A tyrosine on one of the target's helices, with a valine and an asparagine following it, marks the site explored here. The target is a possible MarR-family transcriptional regulator from Rhodococcus, and its partner is a 90-residue minibinder.

Target sequence: MERDIRLALAVRDLVLAVERYRGHAARGHLRIGVTETVALGHLYVNGPLTASELAAELTITSASATELVDRIEQAGYARRVPHPTDRRKRLISLSDHGRDEFSRIYGELGEMLGEVYHPMPPADQRLIDQFITEASAAINNRVRADAKPQTSRRALDDKTTA

Starting binder: MSPLYRSARSEARDLLRELRRALRSPRLSRADRAVLRSLAGKVQAHLDRLEGEGDAAPRSEIYMISFAVNSLKSRYVSIRQRSGAEAFEA

The predicted pose of the binder on its target:
Amino acid sequence: MERDIRLALAVRDLVLAVERYRGHAARGHLRIGVTETVALGHLYVNGPLTASELAAELTITSASATELVDRIEQAGYARRVPHPTDRRKRLISLSDHGRDEFSRIYGELGEMLGEVYHPMPPADQRLIDQFITEASAAINNRVRADAKPQTSRRALDDKTTA
Amino acid sequence: MSPLYRSARSEARDLLRELRRALRSPRLSRADRAVLRSLAGKVQAHLDRLEGEGDAAPRSEIYMISFAVNSLKSRYVSIRQRSGAEAFEA
Repeated sequence: MERDIRLALAVRDLVLAVERYRGHAARGHLRIGVTETVALGHLYVNGPLTASELAAELTITSASATELVDRIEQAGYARRVPHPTDRRKRLISLSDHGRDEFSRIYGELGEMLGEVYHPMPPADQRLIDQFITEASAAINNRVRADAKPQTSRRALDDKTTA
Repeated sequence: MSPLYRSARSEARDLLRELRRALRSPRLSRADRAVLRSLAGKVQAHLDRLEGEGDAAPRSEIYMISFAVNSLKSRYVSIRQRSGAEAFEA
């Protein structure tokens, strides 16, 4: 019980440190907030997305996603391009500049984390990797369940309470 | 080939293999099947990019591909957790 709260607060401190670094590294180059940066990550991982798909990934409204896309496009980090099979749709795609800036910041962060991570024994590295993957998945599943209609929420509750 | 390149390729190939095996399950819901099929396509695209560059790929590009593959893996693990072991039995 007390260890669970301590773990959650430690994770919070790590998230804040990462954001502090991102804000520092972005001065003068990547003038966007956390939500915009997360959006760039989704575009890198998934490839081009519609605004609706991006809204779903970020758990924000379609209107908020449109405003977000306007900001990252105006900053030169993304572009709207025609959908290859449905001309009524637009895909949001990372620009070369957006890809490069995203990679620079998170590459530098990766190097800093690597100084702590790579000296660890391989078994410890695998344990850390597994924890991060499983914890992220569990949190994302809870957020998904809380956002869903009653029927879906009831089915998930049966799995999580058993 | 460099250890970095081999590791990234192995991660992508392993995840793709897991996704394809999961897609053979008759117990998977229609919605989850569509998501897993989409994930497999994205992993394949990243793997194709990595292999197209080969050992000449810059280290930064290999790291970013590994990041993308691990992000897709996390989404697959999320589906596994909420679907339970039965959905992934052959």

The binder's third helix lies across the target's Tyr44, Val45 and Phe102 and continues to a patch running from Thr133 to Arg144. Its second helix reaches the target's Val45 and Asn46. All structures, and all verdicts on stronger, weaker or unchanged binding, come from computation rather than experiment. Each design is built on and compared with the reference, the best design so far.

## Design 1: position 75

What happens when the binder's Arg75 changes to Asn?

Result: Predicted binding is essentially unchanged. Arg75 forms a salt bridge with the target's Glu57, whereas the shorter, neutral Asn makes no lasting contact. The bridge appears dispensable, and the reference stays.

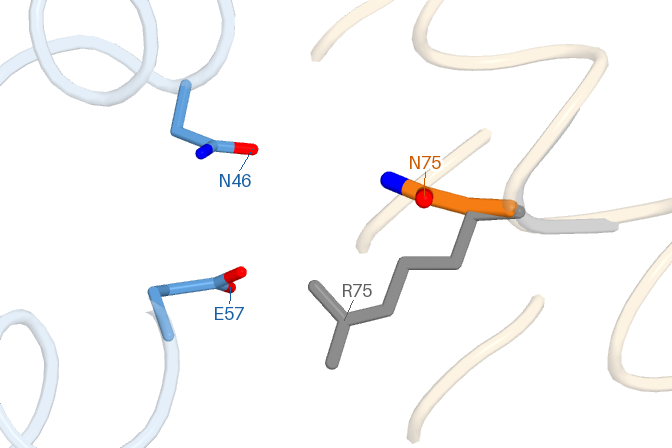
Arg75 to Asn near the target's Asn46 and Glu57, with the old side chain gray, the new one orange and target residues blue. These views use one predicted model apiece and draw its polar contacts as dashes; the text counts only contacts that most of the models share.

## Design 2: positions 42 and 68

How does the binder fare with Lys42 to Arg and Ala68 to Trp?

Result: The pair is predicted to impair binding severely. In the reference, Lys42 hydrogen-bonds to the target's Asn46, and Ala68 sits against its Tyr44 and Val45. The variant has no reliable placement. Trp may be too bulky for alanine's space, but neither mutation is isolated.

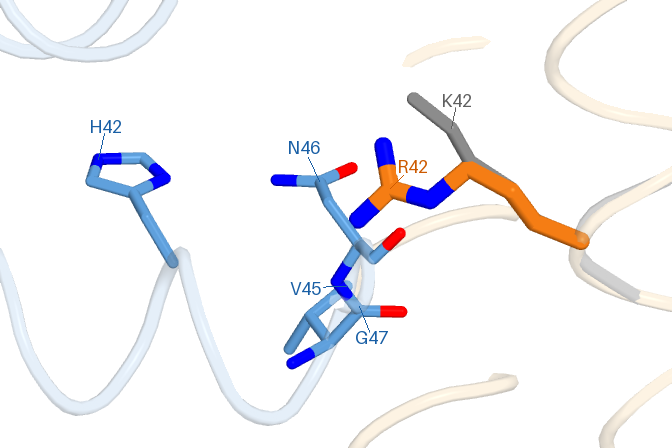
Lys42 to Arg, laid onto the reference pose, near the target's Val45 and Asn46.

## Design 3: position 64

What follows from changing the binder's Met64 to Glu?

Result: This is predicted to impair binding. Met64 nestles against the target's Tyr44, Phe102 and Ser103. Glu keeps Tyr44 and forms a salt bridge with the target's Arg99, but the binder shifts and its His46 loses a hydrogen bond. A charge pair seems a poor substitute for nonpolar packing here.

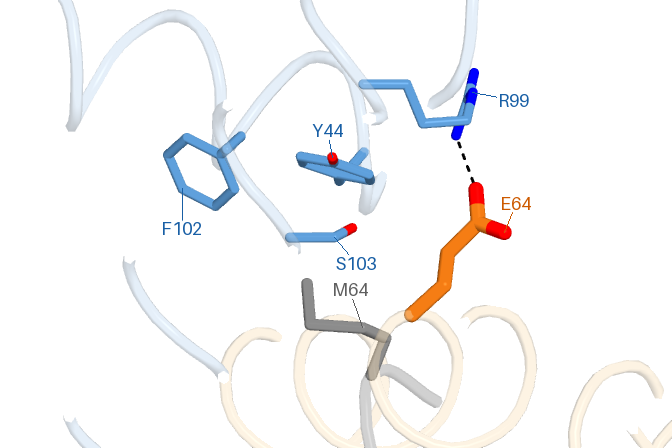
Met64 to Glu among the target's Tyr44, Arg99, Phe102 and Ser103.

## Design 4: positions 78 and 81

What do Ser78 to Ala and Gln81 to Met do in the binder's third helix?

Result: Together they are predicted to improve binding. Ala78 gives up serine's side-chain hydrogen bond to the target's Asn141, keeping the backbone bond and the contact with Ala137. Met81 trades glutamine's hydrogen bonds for packing along the target's Glu134, Ala137 and Ala138. This alanine-rich surface probably suits nonpolar partners, though the credit cannot be divided. Both mutations enter the reference.

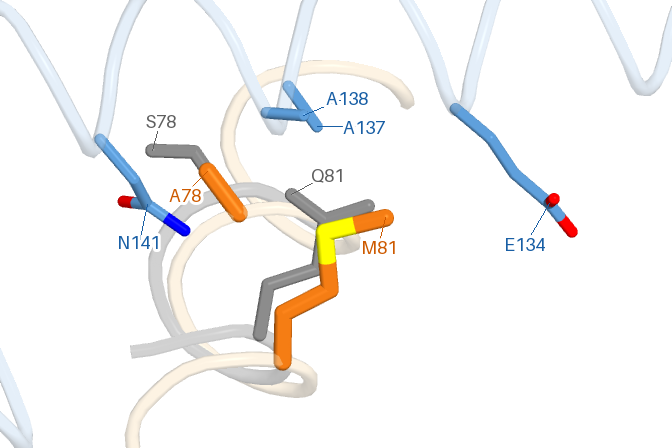
Ser78 to Ala and Gln81 to Met beside the target's Glu134, Ala137, Ala138 and Asn141.

## Design 5: positions 68 and 82

Where do Ala68 to Asn and Arg82 to Gln leave the binder?

Result: Binding is predicted to be greatly impaired, and the new pose is uncertain. Ala68 faces the target's Tyr44 and Val45, while Arg82 hydrogen-bonds to its Asn141 and lies near its like-charged Arg144. A larger, polar group at 68 may fit badly, though this pair alone cannot show that.

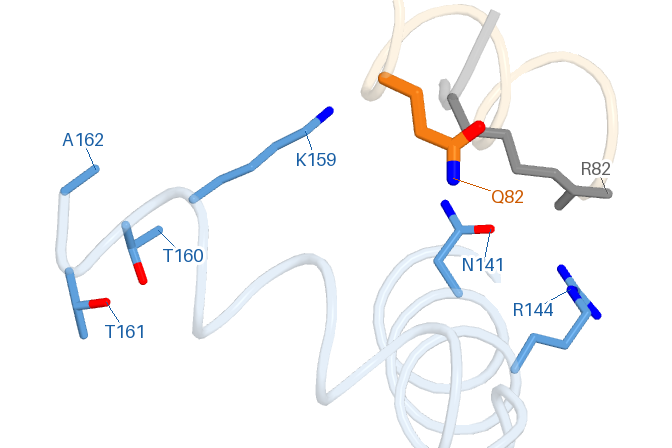
Arg82 to Gln near the target's Asn141 and Arg144.

## Design 6: position 75

What if the binder's Arg75 changes to Lys?

Result: Binding is predicted to hold steady. Lys retains both the hydrogen bond Arg now makes to the target's Asn46 and the salt bridge to its Glu57. With Asn also tolerated, this position looks permissive. The reference keeps Arg.

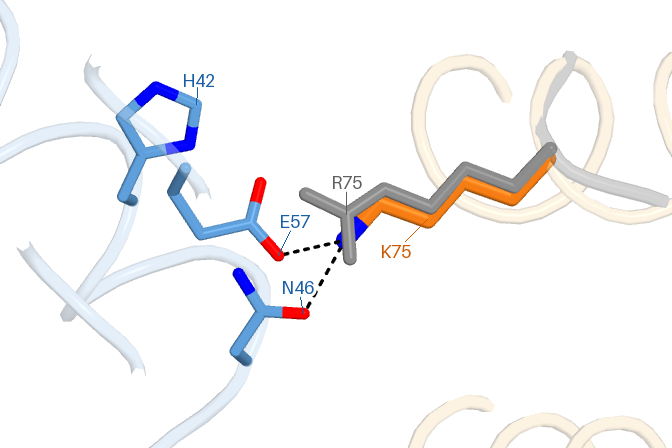
Arg75 to Lys near the target's Asn46 and Glu57.

## Design 7: position 78

How does Ala78 to His affect the binder?

Result: The mutation is predicted to impair binding. His hydrogen-bonds to the target's Asn141 but loses alanine's contact with Ala137, and the binder's Met81 comes away from the target's Glu134, Ala137 and Ala138. The ring probably holds the helices apart.

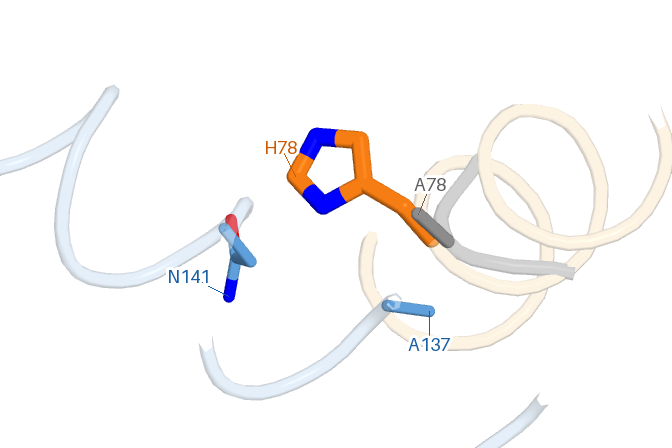
Ala78 to His beside the target's Ala137 and Asn141.

## Design 8: position 64

What comes of changing the binder's Met64 to Lys?

Result: A large impairment of binding is predicted. In this reference, Met64 touches the target's Tyr44, Phe102, Ser103, Tyr106 and Gly107, whereas the Lys variant finds no dependable pose. Lys is similarly long, so the likely problem is its charge amid aromatic rings.

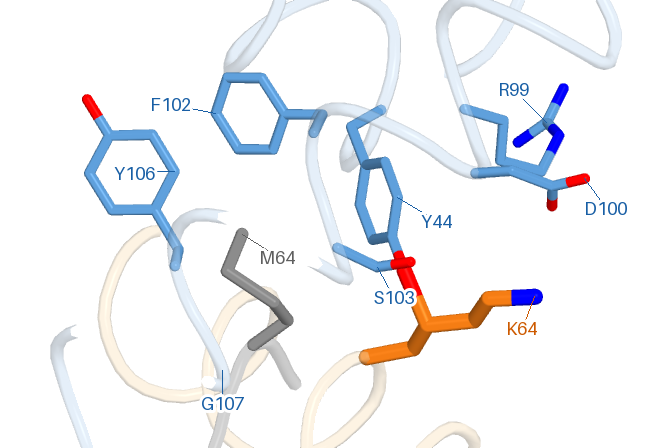
Met64 to Lys among the target's Tyr44, Phe102, Ser103, Tyr106 and Gly107.

## Design 9: position 64

And what of Met64 to Pro in the binder?

Result: Pro is predicted to impair binding sharply. Of methionine's target contacts, only Tyr44 remains. The binder shifts, and its Lys42 loses the target's Asn46. Proline is probably too short to fill the space and may also distort the helix.

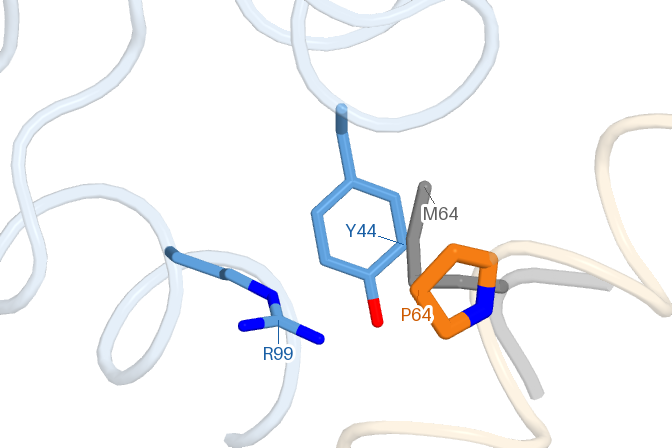
Met64 to Pro near the target's Tyr44 and Arg99, with the old binder laid onto the new pose.

## Design 10: positions 32 and 46

What do Asp32 to Asn and His46 to Leu do in the binder's second helix?

Result: These mutations are predicted to impair binding. Position 32 makes no persistent target contact either way. His46 rests on the target's Tyr44 and Val45 and hydrogen-bonds to their backbone, and Leu loses all of this. That is the likelier cause, although it is not tested alone.

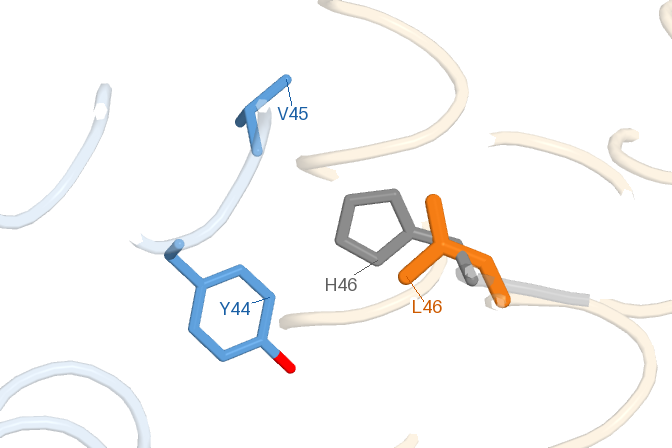
His46 to Leu beside the target's Tyr44 and Val45.

## Design 11: positions 79 and 81

How does the binder respond to Ile79 to Gln and Met81 to Lys?

Result: Predicted binding is heavily impaired, with no trustworthy pose. Ile79 has no regular target contact, while Met81 covers the target's Glu134, Ala137 and Ala138. A charge may be unwelcome over those alanines, or losing Ile may unsettle the binder's own fold.

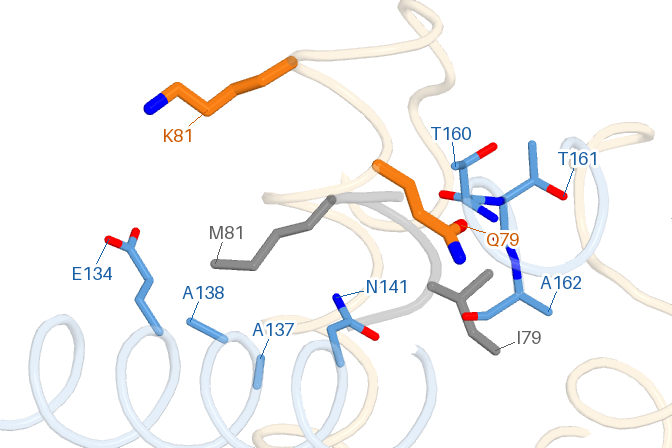
Ile79 to Gln and Met81 to Lys, laid onto the reference pose, near the target's Glu134, Ala137 and Ala138.

## Design 12: positions 59 and 83

What is the effect of Arg59 to His and Ser83 to Tyr in the binder?

Result: The combination is predicted to impair binding. Arg59 only grazes the target's Glu111, and His59, Ser83 and Tyr83 make no sustained target contact. The contacts do not explain this loss.

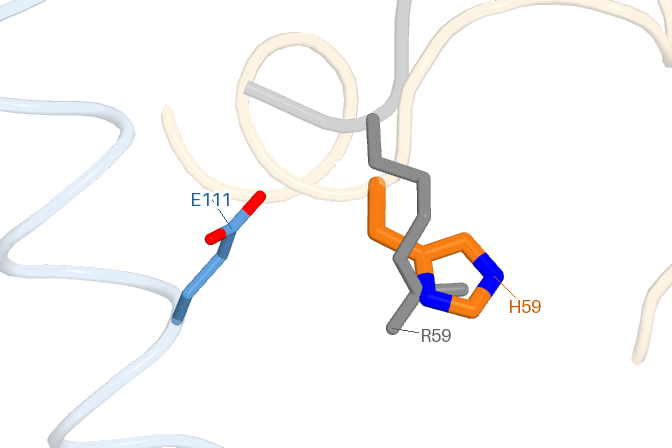
Arg59 to His near the target's Glu111.

## Design 13: positions 63 and 64

What happens with the binder's Tyr63 to Ala and Met64 to Val?

Result: Binding is predicted to be impaired. Ala63 loses tyrosine's contacts with the target's Gly110 and Glu111. Val64 keeps the target's Tyr44, Phe102 and Ser103 but no longer reaches Tyr106 or Gly107. Either loss could be responsible.

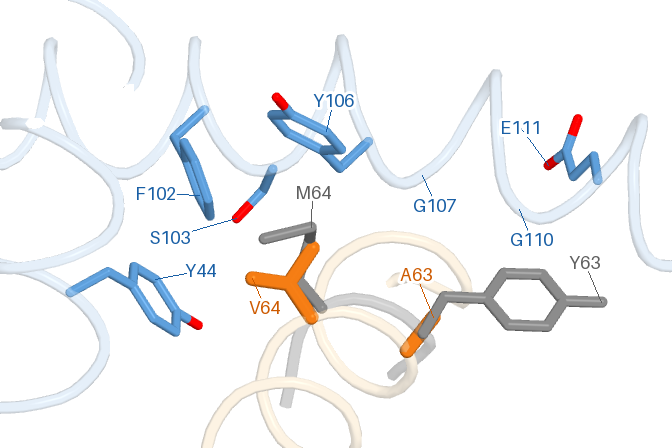
Tyr63 to Ala and Met64 to Val near the target's Tyr44, Phe102, Tyr106 and Glu111.

## Design 14: position 74

What does Ser74 to Ile do for the binder?

Result: Ile is predicted to improve binding. Ser only brushes the target's Thr133, Ser136 and Ala137, whereas Ile packs against all three. Its branched, nonpolar side chain probably fills a gap among these small residues. This design becomes the reference.

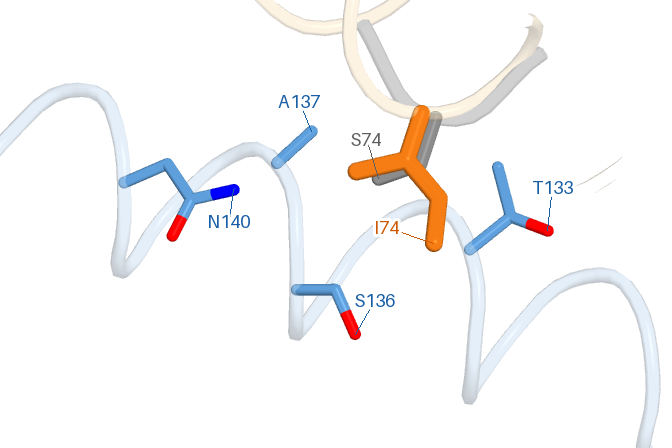
Ser74 to Ile beside the target's Thr133, Ser136 and Ala137.

## Design 15: position 74

What if the binder's Ile74 changes to Met?

Result: The swap is predicted to impair binding. Met keeps the target's Ser136 and Ala137 and reaches Asn140, but leaves Thr133. Both side chains are nonpolar, so isoleucine's compact shape seems to matter.

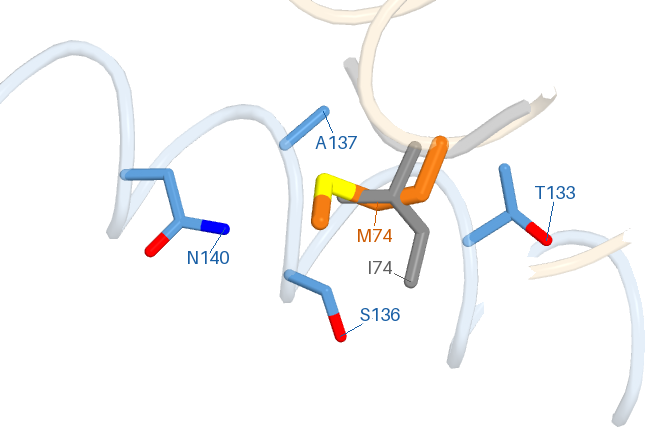
Ile74 to Met beside the target's Thr133, Ser136, Ala137 and Asn140.

## Design 16: position 42

How does Lys42 to Glu affect the binder?

Result: Reversing this charge is predicted to impair binding markedly. Lys lies against the target's Asn46 and hydrogen-bonds to it, while Glu merely skims Val45 and Asn46. The shorter, acidic side chain apparently cannot replace lysine's reach and hydrogen-bond donor.

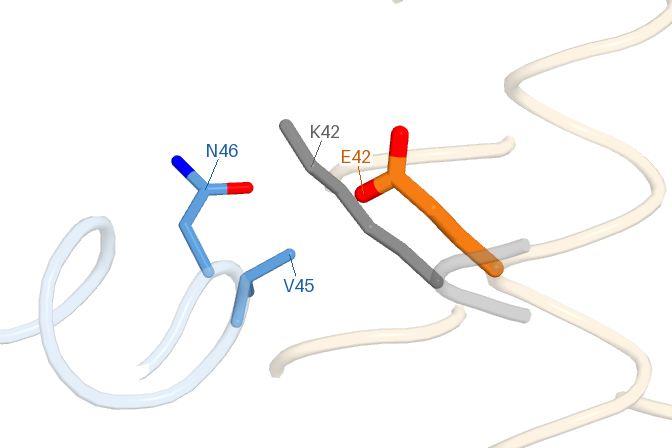
Lys42 to Glu near the target's Val45 and Asn46.

## Design 17: position 63

What follows from changing the binder's Tyr63 to Gly?

Result: The change is predicted to improve binding. Contact with the target's Glu111 disappears, but the binder's Phe67 gains the target's Gly41. Removing the ring may let the helix settle more snugly. This also suggests that Val64, rather than Ala63, caused the loss in Design 13. Gly63 joins the reference.

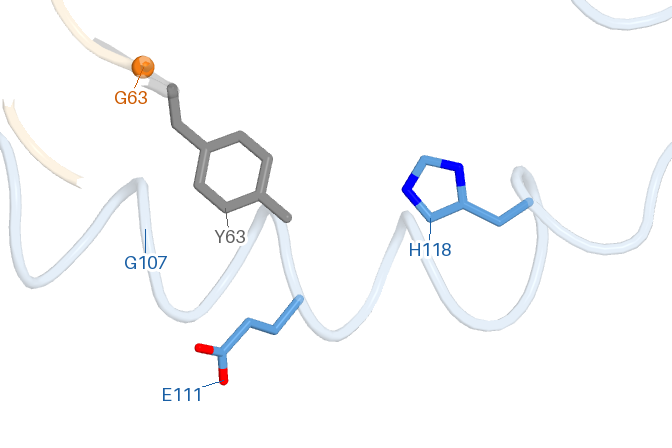
Tyr63 to Gly near the target's Gly107 and Glu111.

## Design 18: position 82

What does the binder's Arg82 to Gln do on its own?

Result: Predicted binding stays about level. Gln still touches the target's Asn141, but loses both the hydrogen bond and the contact with its like-charged Arg144, effects that may cancel. The reference is unchanged. Although the background differs, this points to Ala68 to Asn as the problem in Design 5.

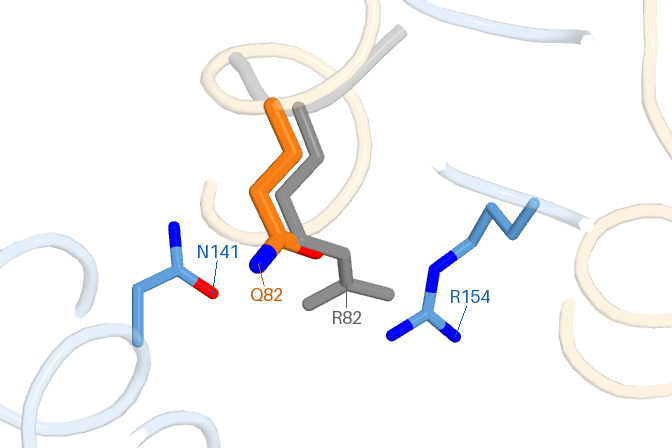
Arg82 to Gln near the target's Asn141, with the old binder laid onto the new pose.

## What the predictions favor

The best design overall is Design 17, carrying Tyr63 to Gly, Ser74 to Ile, Ser78 to Ala and Gln81 to Met. It is predicted to bind far better than the start, with a confidently modelled interface.

Final binder: MSPLYRSARSEARDLLRELRRALRSPRLSRADRAVLRSLAGKVQAHLDRLEGEGDAAPRSEIGMISFAVNSLKIRYVAIRMRSGAEAFEA

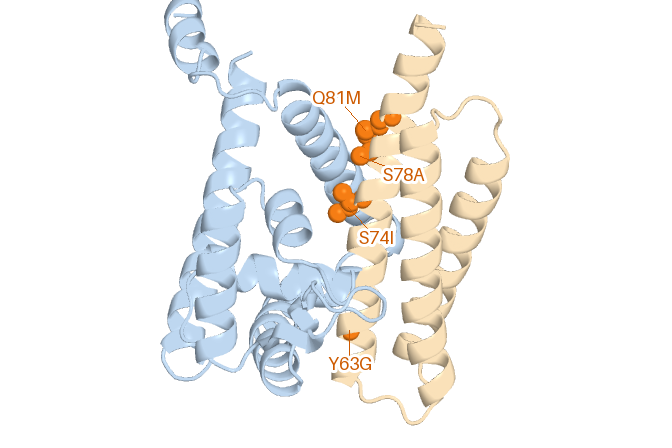
The final complex, with the target pale blue, the binder pale orange and side chains that differ from the start as orange spheres.

Against the target's Tyr44, Val45 and Phe102, the predictions favor a long, uncharged Met at binder position 64, a small Ala at 68 and Gly rather than Tyr at 63. The binder's Phe67 also packs here but was never varied. Beside this patch, they favor keeping the binder's Lys42 for the target's Asn46, and probably its His46 for the neighboring target backbone.

Along the target's Thr133 to Ala138, they favor closely fitted nonpolar binder residues: branched Ile at 74, small Ala at 78 and Met at 81. Binder positions 75 and 82 appear tolerant despite their polar contacts.

The choices to avoid in the binder are charge or proline at 64, Glu at 42, a bulky ring at 78 and Met at 74. Larger residues at 68, Val at 64 and Lys at 81 also look unfavorable, though that evidence comes only from paired mutations.